The target was a bacterial XRE family transcriptional regulator.

Target sequence: MELQDLVAKAYKLRVEKELIELAELRMVKALADAGAKNNQFARGLGIRQSDIPKKIQEANEVEPIRAGFSSGSPYEICQRYYVGELTRAQAIDELVRWEYKPQAKGEEWDPWGMEGGAPEVPGSWDDLDTAETHELIDYDLTLEVSRTRAALRRAAEG

Starting minibinder sequence: DEELVRATVREIRRQFGPDVIDELSEDELAEVARIFIEEVERKLGISDKDESDELYNSLIKELRRNRAPR

This is the structural model for those sequences.
Amino acid sequence: MELQDLVAKAYKLRVEKELIELAELRMVKALADAGAKNNQFARGLGIRQSDIPKKIQEANEVEPIRAGFSSGSPYEICQRYYVGELTRAQAIDELVRWEYKPQAKGEEWDPWGMEGGAPEVPGSWDDLDTAETHELIDYDLTLEVSRTRAALRRAAEG
Amino acid sequence: DEELVRATVREIRRQFGPDVIDELSEDELAEVARIFIEEVERKLGISDKDESDELYNSLIKELRRNRAPR
């Protein structure tokens, strides 16, 4: 029991660290866009001046938080749900409303689960599949998102 | 078997989009399920009819779990 609880706490700490890293990179991006000088990065974030160009490059790859959402991606919504920043209802609401990018299509399909299919597309439905694999959400949550999207579409048709 | 069925559902969603499973008619859903099961059987060398029927039924059941009630 204690070992299992410790592993779970360690995993939660890792997810929290990832969310903090996203917040830092979004602040790096904001400072860069505002024209911050190297000493302002150092004062604000404690980033060594020699690391600033690399940090800005990393920050440019981070999706901004989408207006009307907690997060920049469906995967991040699942991270915030997992650590308790979002309730189940809040996470489902955001995942239902999210405008997913199309998944990639490949000619080779791997039904036995081996890698070799189409590449993952961040911000697509792949984010939910990955979040489930990473145990940030369970399959029942994915089902509820799928069924709720379907129900809303049918009500709109009606 | 569950893992294989879920992987198949993911591939259907990948090929046609995340909303396709609810958008299809019952006849279209059966047709899509048959097509994908035949490809699974081809790739894995499944020729036993009872095994094939069980896999198809499991896939159909899982696809229906992903739909709004009719």

All structures, and every verdict on whether a change helped, harmed or maintained binding, were computed rather than measured.

The first mutant, with binder replacements R10F, F36Y and K43R, was a poorer predicted binder than the starting sequence. In helix 1, F10 gained contact with target W125 but gave up the salt bridge to target D129. In helix 2, Y36 still lay against target W109, while R43 kept the hydrogen bond to that residue's backbone but left target P111. Binder R14 also lost its salt bridge to target D126, so weaker pairing with the target's acidic residues may have outweighed the gains.

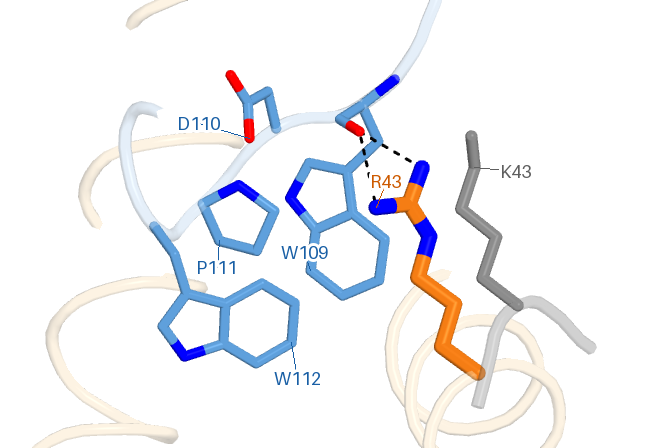
K43R near target W109, P111 and W112, with the old side chain in gray, the new one in orange and target residues in blue. Dashes in these pictures mark polar contacts in a single prediction; some don't hold up in repeat predictions, and the text doesn't count them.

R13Q, E23Q and R67Q together made a better predicted binder. In helix 1, Q13 hydrogen-bonded to target W125, where arginine had only rested against it. In the loops, Q23 lost the salt bridge to target R153 and only grazed it, while Q67 kept the backbone hydrogen bond to target R147. Removing arginines near an arginine-rich target helix may have helped, though no replacement was tested alone. This mutant became the parent sequence.

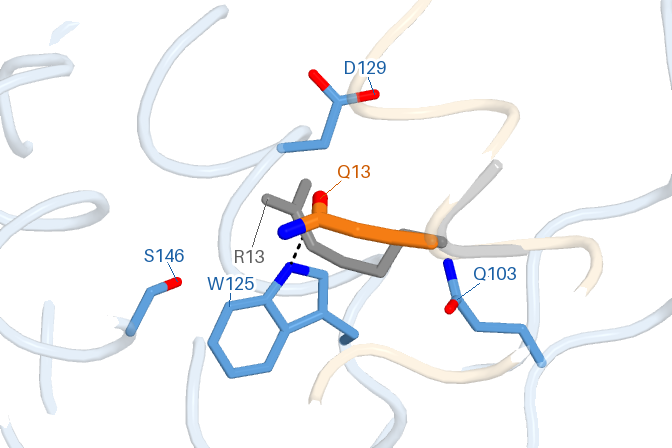
R13Q with target Q103, W125, D129 and S146.

The loop replacements P18K, D22Q and R70W gave a far poorer predicted binder. In the parent, P18 touched target W125, D22 formed salt bridges with target R153 and R154, and R70 sat near the like-charged R154. The mutant could not be placed reliably, so its contacts were unknown. Losing an acid and adding a lysine near these target arginines were plausible liabilities.

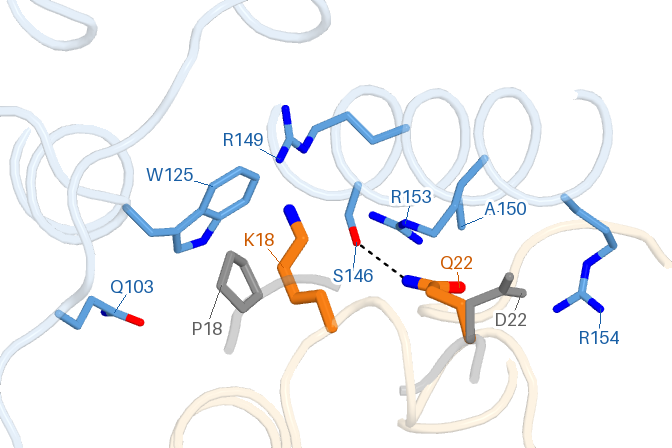
D22Q and P18K with target W125, R149, R153 and R154.

With E11R in helix 1 and E62F and N66D in helix 3, the design was a much poorer predicted binder. Binder E11 had lain against target W109, and both E62 and N66 had hydrogen-bonded to target Y139. Phenylalanine could not supply such a bond, but no dependable complex emerged to show which replacement mattered.

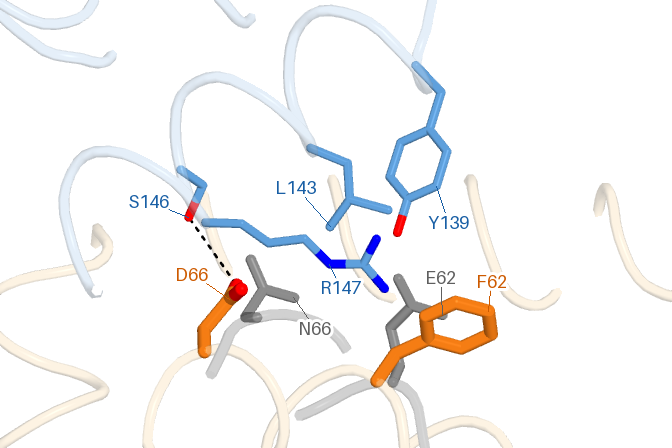
N66D and E62F with target Y139, L143, S146 and R147.

E11K alone produced a far poorer predicted binder. The lysine left target W109 for target W112, hydrogen-bonding to its backbone, and the binder shifted. Binder E39 and K43 gained contact with W112, but R14, Q15 and F36 lost their respective contacts with target Q103, K105 and W109. The new arrangement seemed to cost the binder its broader hold on this target loop.

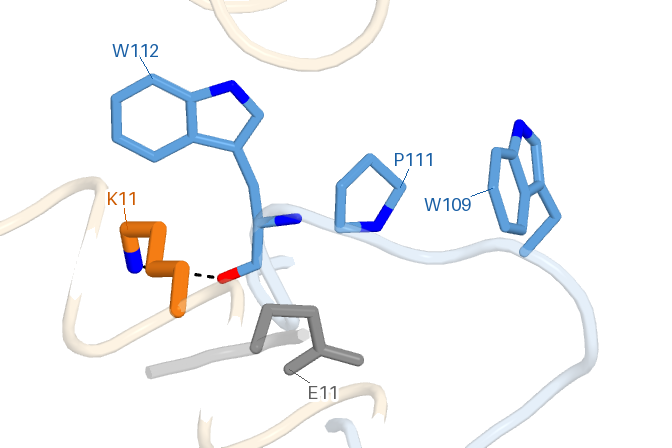
E11K with target W109, P111 and W112.

The mutant combining R6Y, Q13V, E62L and R70W was a much poorer predicted binder than the parent sequence. Binder R6 and E62 had both met target Y139, and R70 had touched target R154. Valine and leucine could not preserve the hydrogen bonds from Q13 to target W125 and from E62 to Y139. That was a possible cause, although the mutant's placement was too uncertain to confirm it.

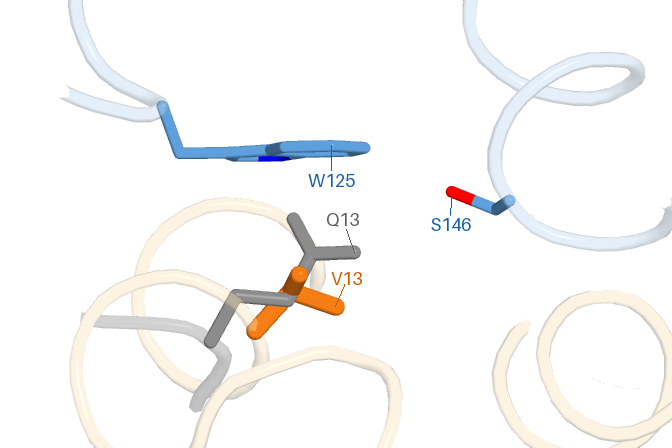
Q13V, laid onto the parent's pose, with target W125 and S146.

Introducing D19G, D22L and L44F yielded a far poorer predicted binder. The parent's loop aspartates had paired with target R149, R153 and R154, while L44 in helix 2 touched target W112. No trustworthy arrangement was found for the mutant. Stripping both negative charges from beside the arginines was a likely contributor, though a more flexible loop or the bulkier F44 could also have mattered.

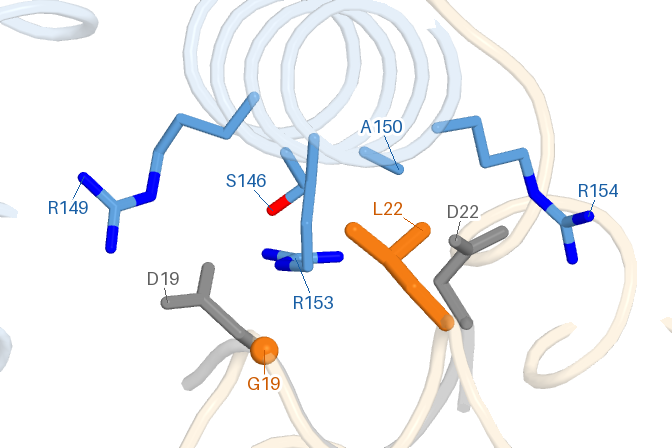
D22L and D19G, overlaid on the parent's pose, with target R149, A150, R153 and R154.

N66H, in helix 3, left the design about as good a predicted binder as before. Histidine preserved the hydrogen bond to target Y139 and the contact with target L143, and added a hydrogen bond to target S146. Elsewhere, salt bridges from binder R14 to target D126 and from binder D19 to target R153 disappeared, perhaps cancelling the gain. The parent kept N66.

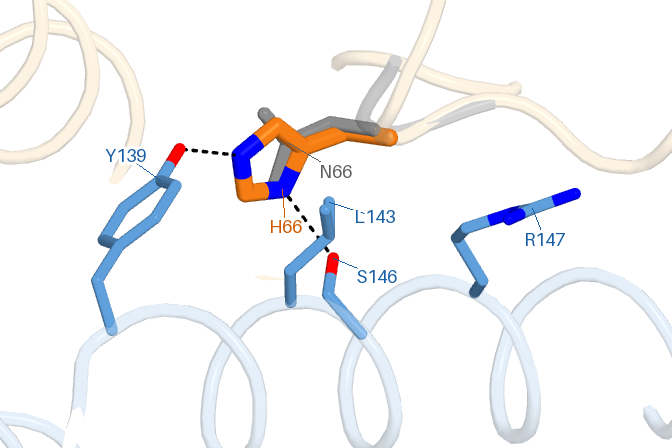
N66H with target Y139, L143, S146 and R147.

R14M, D22Y and E39I resulted in a far poorer predicted binder. In the parent, R14 paired with target D126, D22 paired with target R153 and R154, and E39 leaned on target W109. The uncharged replacements could form no salt bridges, which may explain the decline, but the complex was too uncertain for new contacts to be read.

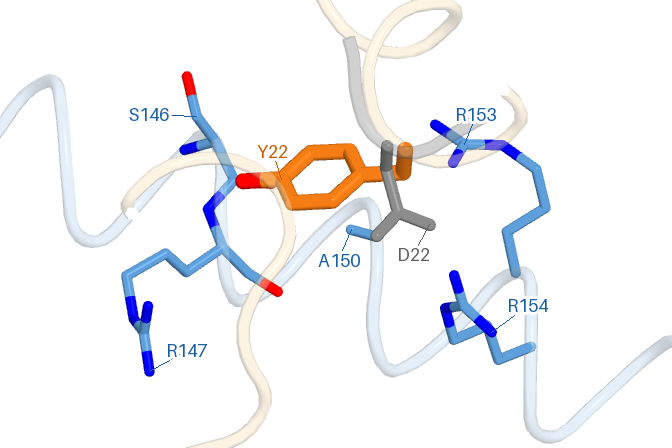
D22Y, superimposed on the parent's pose, with target A150, R153 and R154.

The mutant carrying Q13V, D19Y and F36R was also a much poorer predicted binder. It removed the side chains that had hydrogen-bonded to target W125 and paired with target R149 and R153, and it put a charge where an aromatic ring had met target W109. Without a reliable model of the complex, any of these remained a possible cause.

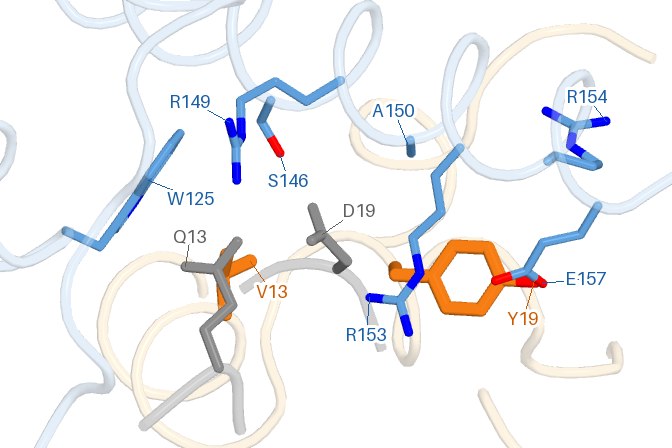
D19Y and Q13V with target W125, R149 and R153.

Together, E11Y, D19N, K43H and N66E made a far poorer predicted binder. Binder E11 and K43 had engaged target W109, D19 had paired with target R149 and R153, and N66 had hydrogen-bonded to target Y139. The mutant found no convincing position on the target. Asparagine kept the shape of D19 without its charge, consistent with a need for an acid there, but the other replacements confounded that reading.

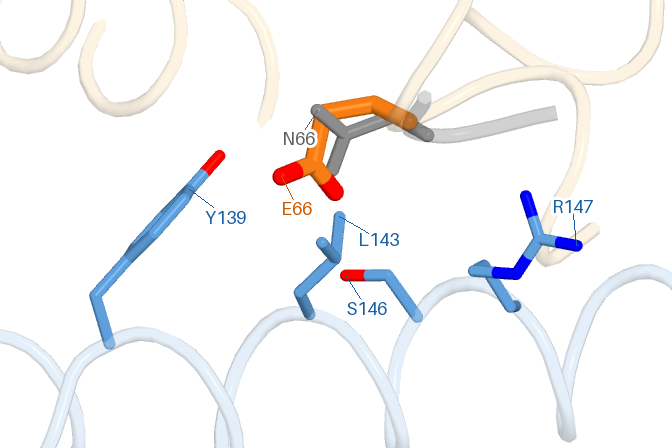
N66E, laid onto the parent's pose, with target Y139, L143, S146 and R147.

The single replacement E39R, in helix 2, gave a poorer predicted binder. Arginine lay against target W109 just as glutamate had, so the contacts did not explain why reversing the charge hurt.

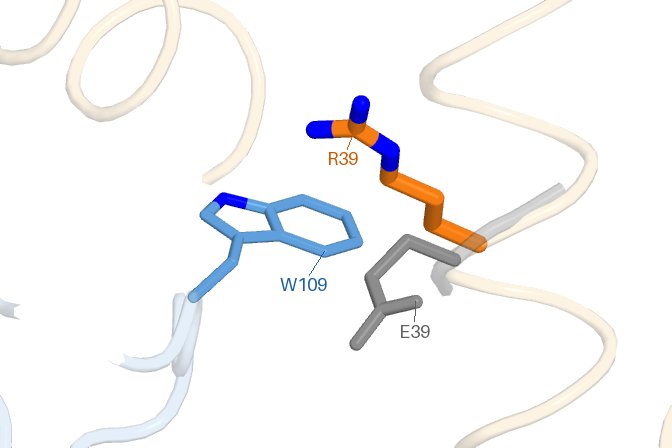
E39R beside target W109.

With L44M, also in helix 2, the mutant was neither a better nor a poorer predicted binder. Both side chains touched target W112, suggesting that either hydrophobic residue suited the indole ring. L44 was retained.

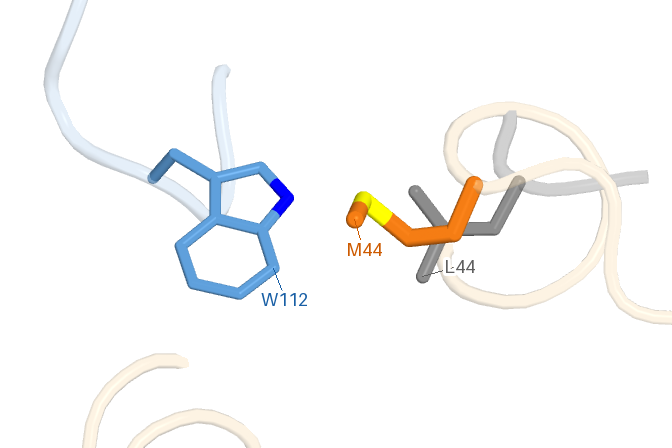
L44M beside target W112.

P18I, in the loop after helix 1, made the design a better predicted binder. Proline had contacted only target W125, whereas isoleucine also reached target Y100 and R149, and binder D22 settled against target R154. The branched hydrocarbon probably covered this partly aromatic patch more fully, although freeing the backbone from proline may have contributed. P18I was carried into the parent sequence.

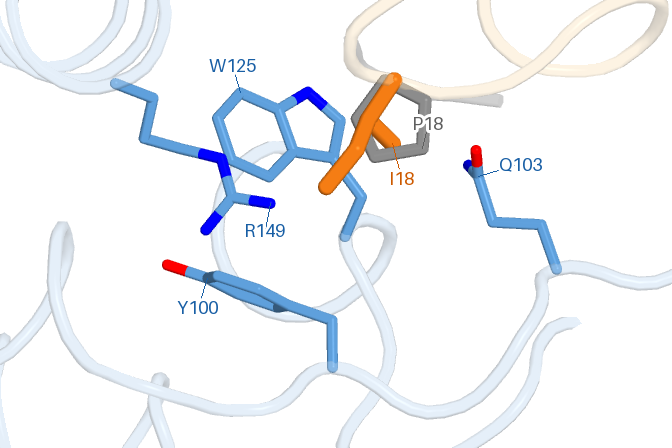
P18I with target Y100, Q103, W125 and R149.

R10K, E54S, N66F and A68L, added to that parent, produced a better predicted binder. K10 kept the salt bridge to target D129, added one to target E132 and touched target Y139. F66 gave up the hydrogen bond to Y139 but spread across target Y139, L143 and S146. In the binder's tail, L68 extended alanine's contacts with target A150 and A151 to R147 and R154, and the backbones of L68 and P69 hydrogen-bonded to R154. Position 54 in helix 3 made no persistent target contact before or after. Better charge pairing and broader nonpolar coverage were both plausible reasons, and all four replacements passed into the parent sequence.

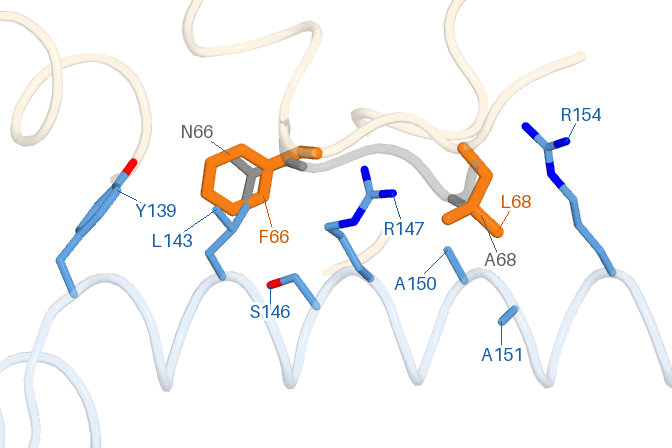
A68L and N66F with target Y139, L143, A150, A151 and R154.

The E11W mutant was a roughly equivalent predicted binder. Tryptophan made no lasting target contact where glutamate had touched target W109. Binder F36 and E39 also lost contact with W109, and Q15 lost its backbone hydrogen bond to target K105. The contacts did not explain why these losses were tolerated, and E11 stayed.

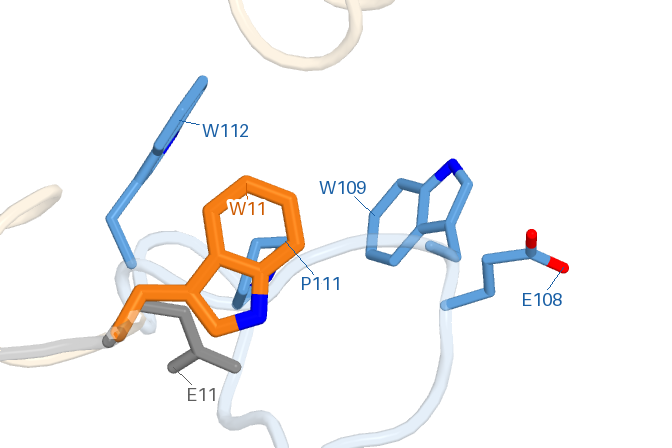
E11W with target E108, W109, P111 and W112.

Combining E11R, I18V, D19S and L68V gave a poorer predicted binder than the parent sequence. R11 still touched target W109, but the shorter V18 lost target Y100 and V68 lost target R147. S19 hydrogen-bonded to target R153 in place of the salt bridges to R149 and R153, and binder K10 lost its pairing with target D129. Reduced nonpolar reach and weaker charge pairing may both have contributed.

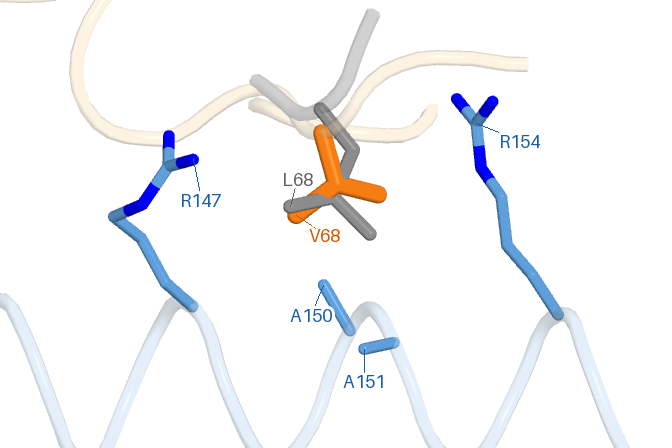
L68V with target R147, A150, A151 and R154.

The best design overall carried R10K, R13Q, P18I, E23Q, E54S, N66F, R67Q and A68L. It was a far better predicted binder than the starting sequence, with a confidently modelled interface.

Final sequence: DEELVRATVKEIQRQFGIDVIDQLSEDELAEVARIFIEEVERKLGISDKDESDSLYNSLIKELRRFQLPR

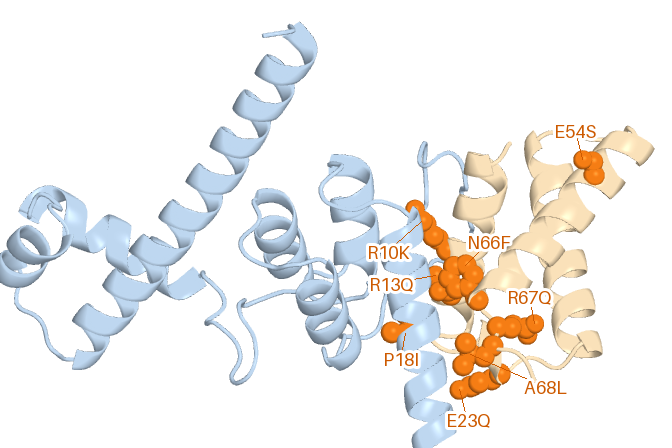
The whole final complex, with the target in pale blue, the binder in pale orange and side chains that differ from the start as orange spheres.

The predictions favored a binder that matched the target's two charged regions: positive side chains at binder positions 10 and 14 facing target D126, D129 and E132, and aspartates at 19 and 22 facing target R149, R153 and R154. They also favored sizeable hydrophobic side chains at binder position 18 against target Y100 and W125, at 66 against target Y139 and L143, and at 68 over target A150 and A151. Of these, only isoleucine at 18 was shown to help on its own. The best design also kept glutamine at 13 and a hydrogen-bonding glutamate at 62 beside target Y139, while binder E11, F36, E39, V40, K43 and L44 lined the target loop bearing W109 and W112, with methionine tolerated at 44.

The clearest things to avoid were lysine at binder position 11 and arginine at 39, each of which lowered predicted binding by itself, although the tolerance of tryptophan at 11 suggested that an acid was not essential there. Every mutant that removed the charge at binder position 10, 14, 19 or 22 was also a poorer predicted binder, though always in company with other replacements.